# Nanobody mutations against a bacterial four helix bundle protein

The target is a four helix bundle protein from bacteria.

Target sequence: MGEEKENIIVDKSYAFALRVIKLYKYLTLEQREFVLAKQLLRSGTSIGANVEEAIAASSKADFVHKLNIAAKEARETSYWLRLLKDSQYIPENAFDSIHEDCLEIRKIISKILITMKSNS

Starting nanobody, numbered sequentially along the chain: EVQLQASGGGLVQPGGSLRLSCAASGITGSVLMRSWYRQAPGKQREVVATIVLGIPELYQDSVEGRFTISRDMAKNTVYLQMNSLKPEDTAVYFCNANLVSRLDIDYWGQGTQVTVSS

Computed backbone of the complex, before any changes:
């Protein structure tokens, strides 16, 4: 237990944050879109930040709370991505790729939260 | 085909211990989580303990400190060490797995009965 552990949600949310940063750079440098880009950057990188806080949680309630925050940030990120696609700031193929990553993260977090709520 | 095989149940006195095992076969791809559930007569099935890869183990409040979930990666087997057993722990115990590639599917093992009675 003293060695580096694989952590699926940590790894995926960190990789997603890097993709969000790359998209932020495209939006600001190539498309000169700064306002929505900043919103996307904040919410998209906050997903992984809250996942990291959940892993450091000292209680089950704190863990669930931090994962719920991460889930809300992922939903917000999906909203910004859809706006950027529908306003033609990003190509549809780029949107499909990064949005699929966002949806995957949302599904993983949701499955963990459902299991933790135990209503059966 | 993914198959889970739970074993290790039995009859014990209050304060006793049991160790449940859940061997998995047919898993292809990354496992998101492995869990133990239990269902007492007339009650809904509830999660008891969960391993999410890379996250500290998670326990139902009523078993925390008494139960320990662990995993043997080489054997694809998850264990539930149950100590200081109480009559309210009496239930059928089920293991469950969720895979990253199929989050819409729960894979269930057959139940194993745990009975705690004087």

All structures and outcomes described here were computed, and none was measured.

## L32V + L103Y

L32V + L103Y was far inferior to the starting design by the score. In CDR1, L32 had rested against target I108, K111 and I112, while L103 in CDR3 met target K107 and I108. The candidate could not be placed reliably, so the loss could not be traced to particular contacts.

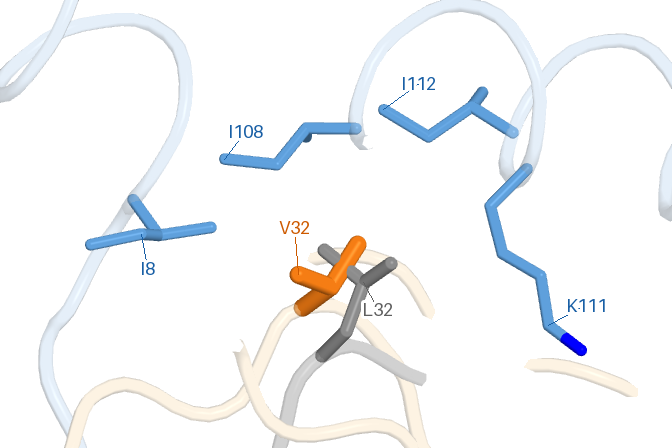
L32V near target I8, I108, K111 and I112, with the old side chain gray, the new one orange and target residues blue. Only one of the repeated predictions is pictured each time, with dashes for its possible hydrogen bonds; the text counts only contacts that most of the models share.

## M33L + I55V

M33L + I55V gave a poorer predicted binder than the start. M33 in CDR1 had lain across target K111, I112 and T115, and binder I55 in CDR2 against target F63. Both replacements were hydrophobic but shorter in reach. The binding geometry became uncertain, leaving the cause unresolved.

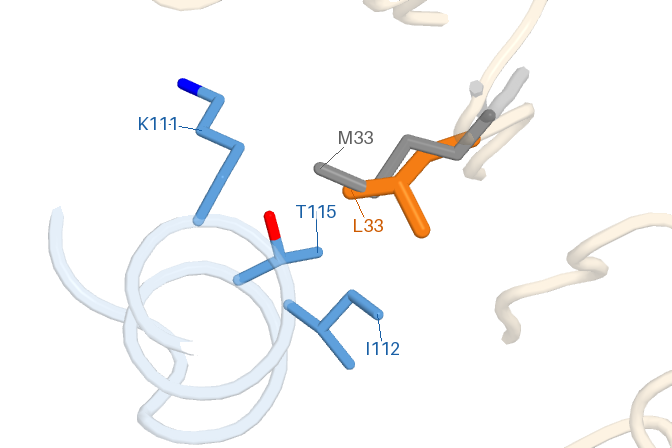
M33L with target K111, I112 and T115.

## P56K

P56K in CDR2 made binding far more likely, by the model, and became the current lead. Proline had only grazed target I55. Lysine hydrogen-bonded to the backbone of target I55 and A57 and contacted A57 and F63, plausibly because its long chain could deliver an amine to exposed carbonyls.

The nanobody also shifted: its S30, T50 and I55 gained contacts with target I8, M116 and I9, respectively, while G54 lost a backbone hydrogen bond to target N7.

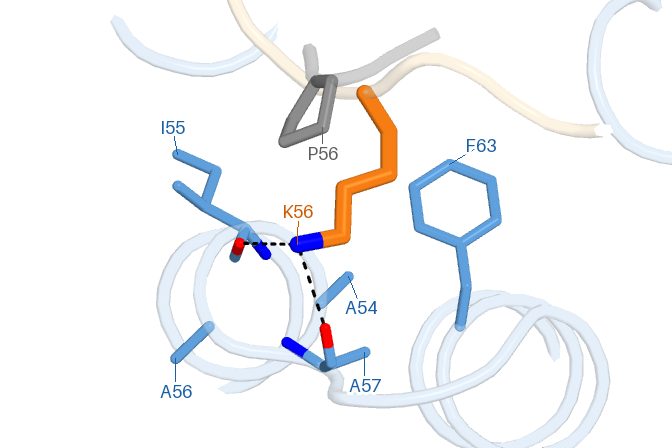
P56K with target I55, A57 and F63.

## S30P + L53Y

S30P + L53Y was superior by the score and was carried forward. In CDR1, proline kept serine's contact with target I8. In CDR2, tyrosine brushed target E6 and N7, much as leucine had brushed E4, K5 and N7. Proline may have stiffened its loop, but the contacts did not explain the gain.

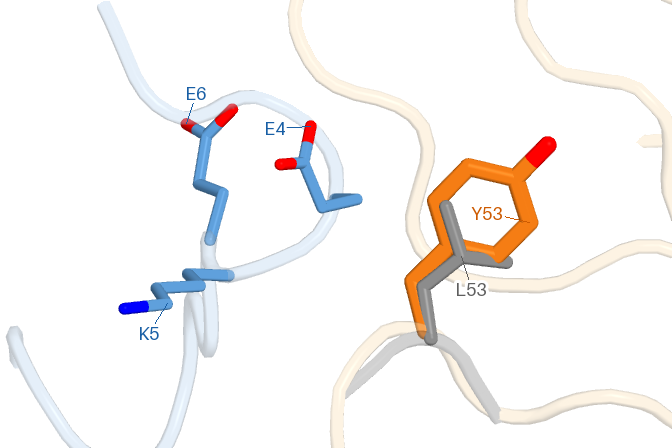
L53Y with target E4, K5 and E6.

## M33Y + L58Y

M33Y + L58Y produced a much poorer predicted binder than the current lead. Y33 kept target K111 and T115 but lost I112, whereas Y58 in CDR2 retained leucine's partners, target K60, F63 and M116. Binder L32, T50 and K56 lost contact with target K111, M116 and A57, respectively, suggesting that one or both rings were too bulky.

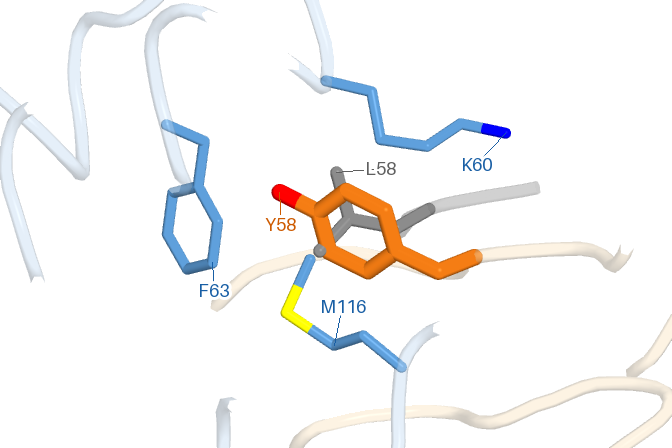
L58Y with target K60, F63 and M116.

## K56S

K56S was inferior to the current lead by the score. Serine still met target F63 but gave up the hydrogen bonds and packing with target I55 and A57. Its hydroxyl was probably too close to the nanobody backbone to bridge the gap.

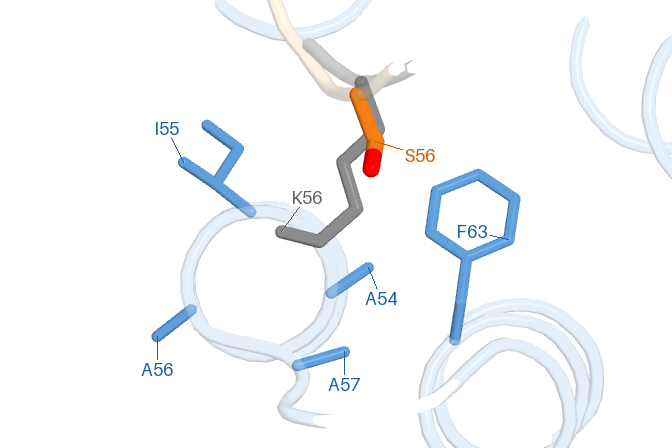
K56S with target I55, A57 and F63.

## L103Y

With L103Y alone, the model judged binding less likely. Tyrosine met the same target residues as leucine: K107, I108 and K111. Although framework E46 gained target N119, binder L32 and N98 lost K111, and Y59 lost its backbone hydrogen bond to target K60. The larger ring may have unsettled the fit along the helix.

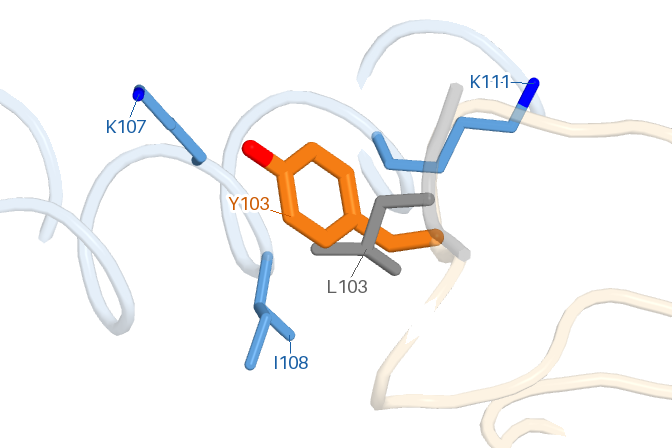
L103Y with target K107, I108 and K111.

## Y53G + I55T

Y53G + I55T yielded a better predicted binder and became the current lead. Where tyrosine had made only glancing contact, G53 hydrogen-bonded through its backbone to target N7 and to the backbone of I8. T55 exchanged isoleucine's hydrophobic contacts with target I55 and F63 for packing and a hydrogen bond with N7.

Binder V52 gained a backbone hydrogen bond to N7 and contact with F63, while K56 lost packing with target A57 and Y59 lost its bond to target K60. Together, the smaller residues apparently let CDR2 settle against the target's N-terminal segment.

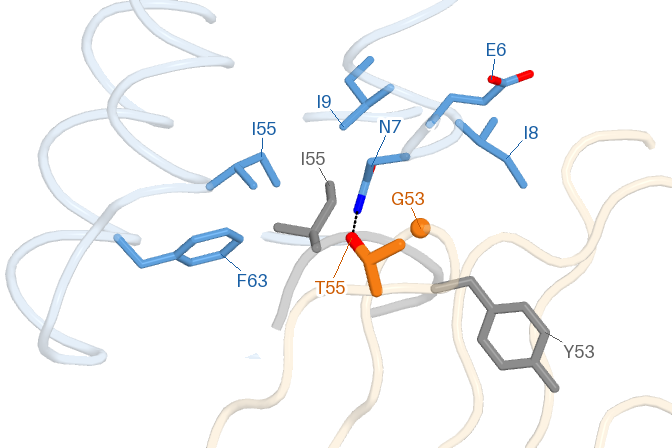
Y53G + I55T with target N7, I8, I55 and F63.

## G53L

G53L was far inferior to the new lead by the score. Leucine reached target I9, I55, F63 and I112, and binder Y59 regained its bond to target K60. However, the hydrogen bonds from binder positions 52, 53 and 55 to target N7 and I8 vanished. That network seemed to matter more than added hydrophobic contact.

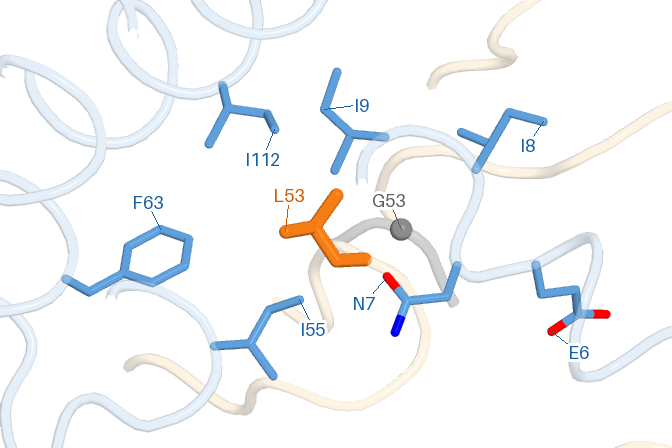
G53L with target N7, I8, I9, I55, F63 and I112.

## V31F + V52M

V31F + V52M lowered the modelled likelihood of binding. Like valine, F31 in CDR1 only skimmed target I8. M52 kept target F63 and I112, but positions 52, 53 and 55 lost their hydrogen bonds to target N7 and I8. The longer methionine may have displaced CDR2, although it was not tested alone.

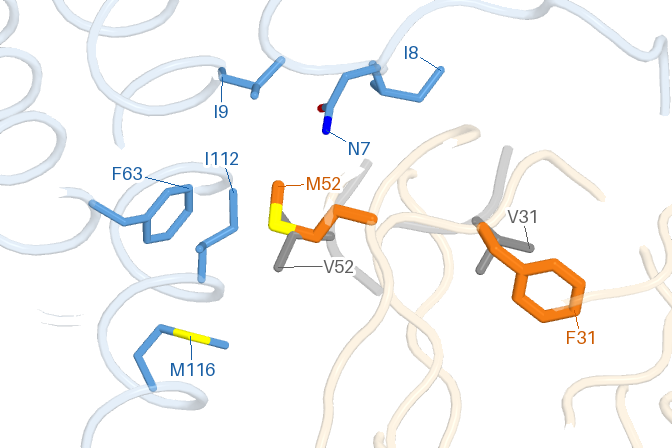
V31F + V52M with target N7, I8, F63 and I112.

## G53L + T55I

G53L + T55I was a poorer predicted binder than the current lead. L53 met target E4, and binder I55 lay against target I9, V10, I55 and F63. The hydrogen bonds to target N7 and I8 disappeared, as did V52's contact with F63. Gains at target A57, K60 and N119 evidently did not compensate, though the decline was smaller than for G53L alone.

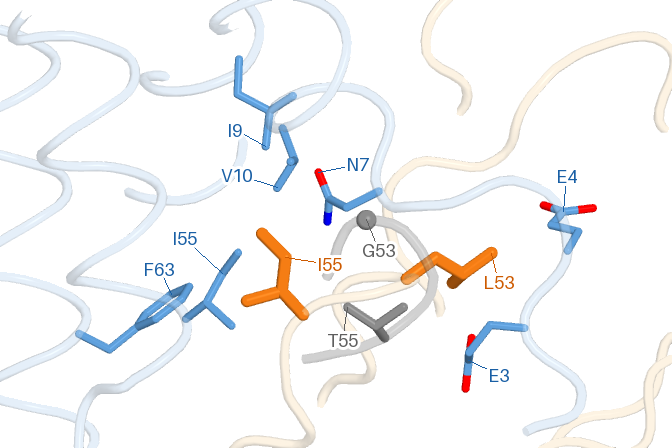
G53L + T55I with target E4, N7, I9, V10, I55 and F63.

## V52E

By the model, V52E was much less likely to bind. Glutamate hydrogen-bonded to target N7 and kept I112 but lost F63, and binder G53 and T55 lost their bonds to N7 and I8. Framework V47 gained a backbone hydrogen bond to target N119. A carboxylate was probably ill suited to this hydrophobic patch.

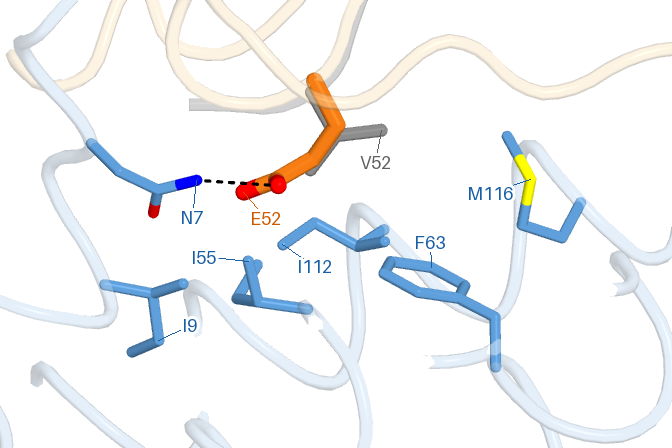
V52E with target N7, F63 and I112.

## G53D + Y59D

The score placed G53D + Y59D far below the current lead. D53 preserved the backbone bond to target N7 but not that to I8, and D59 in CDR2 lost tyrosine's marginal contact with target K60. Binder T55 gained target F63, but V52 and T55 lost their bonds to N7, and K56 its bond to target I55. Aspartate may have distorted a loop shape that relied on glycine.

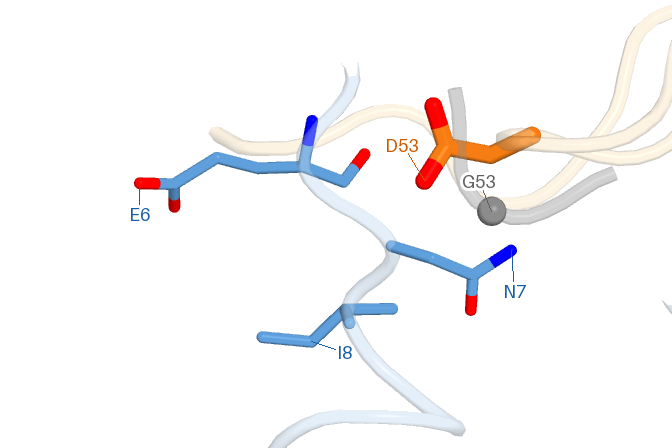
G53D with target E6, N7 and I8.

## K56Q

K56Q gave a far poorer predicted binder. Glutamine still lay against target I55 and F63 but formed neither of lysine's hydrogen bonds to the backbone of target I55 and A57. Binder G53 also lost its bonds to target N7 and I8. As with serine, a shorter, neutral donor seemed unable to replace the amine.

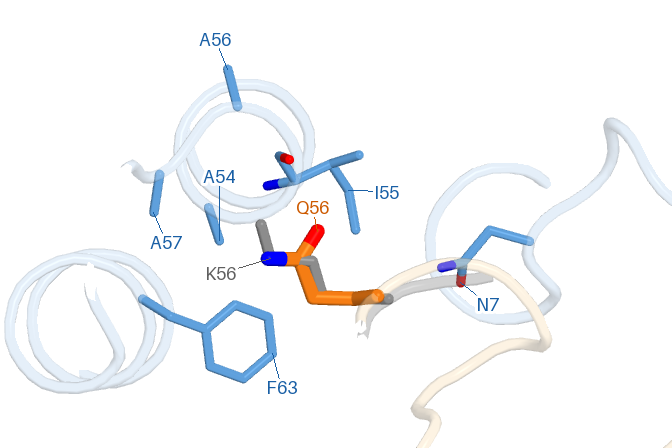
K56Q with target N7, I55, A57 and F63.

## G53F

G53F was inferior by the score. Phenylalanine contacted target N7, I9, I55, F63 and I112, but the hydrogen bonds from positions 52, 53 and 55 were lost, along with V52's contact with F63. Like leucine, the ring appeared to gain packing at the expense of a close backbone approach.

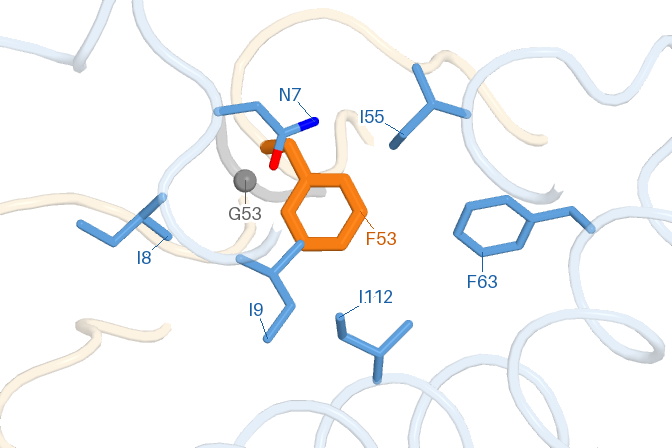
G53F with target N7, I8, I9, I55, F63 and I112.

## S35T + V52D

S35T + V52D made binding much less likely, by the model. In CDR1, T35 lost serine's faint contact with target T115. D52 hydrogen-bonded to target N7 but left F63 and I112. Binder G53 and T55 lost their bonds to N7 and I8, while G54 and T55 engaged target E6 and K5, respectively. The resemblance to V52E suggested that the acid contributed.

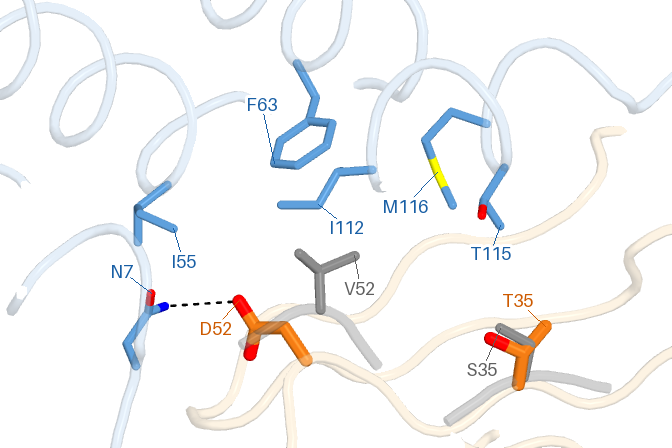
S35T + V52D with target N7, F63, I112 and T115.

## Y59E

Y59E was about level with the current lead by the score and was not adopted. Both side chains made only marginal contact with target K60, and glutamate formed no salt bridge. Neighbouring binder Q60 gained a hydrogen bond to that lysine, with no evident benefit.

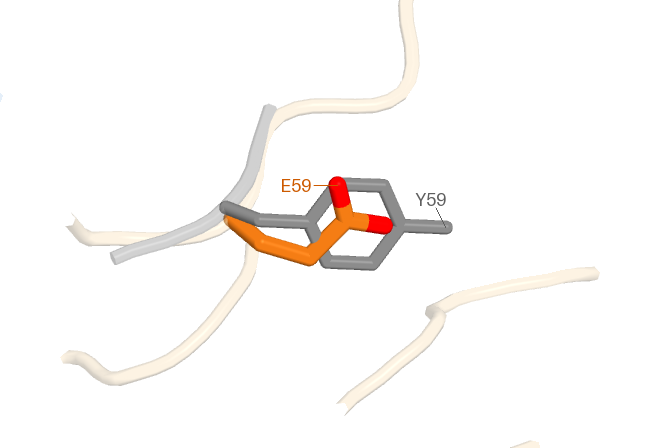
Y59E, with no target residue near enough to be drawn.

## Final design and target preferences

The best design was the Y53G + I55T candidate, carrying S30P, L53G, I55T and P56K relative to the start. It was a far better predicted binder than the starting nanobody, with a confidently modelled interface.

Final sequence: EVQLQASGGGLVQPGGSLRLSCAASGITGPVLMRSWYRQAPGKQREVVATIVGGTKELYQDSVEGRFTISRDMAKNTVYLQMNSLKPEDTAVYFCNANLVSRLDIDYWGQGTQVTVSS

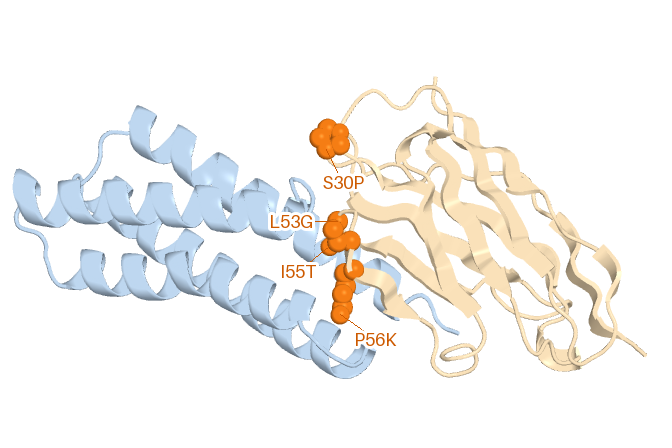
The final complex, with the target pale blue, the nanobody pale orange and side chains that differ from the start as orange spheres.

In CDR2, the predictions favored a small hydrophobic V52 against target F63 and I112, with glycine at 53 and a small polar threonine at 55 completing the hydrogen bonds to target N7 and I8. They also favored the long, charged K56 reaching the backbone of target I55 and A57.

Elsewhere, the preferred design kept nonaromatic hydrophobic side chains: L32, M33 and L103 along the target helix from K107 to T115, L58 against target F63 and M116, and P30 and V100 beside target I8. Binder D106 supplied a salt bridge to target K111, although it was never varied.

The predictions disfavored acids at binder position 52, bulky replacements for G53, shorter neutral residues at 56 and tyrosine at 103, as well as paired tyrosines at 33 and 58. Extra hydrophobic contact was not favored when it cost the hydrogen bonds to target N7 and I8.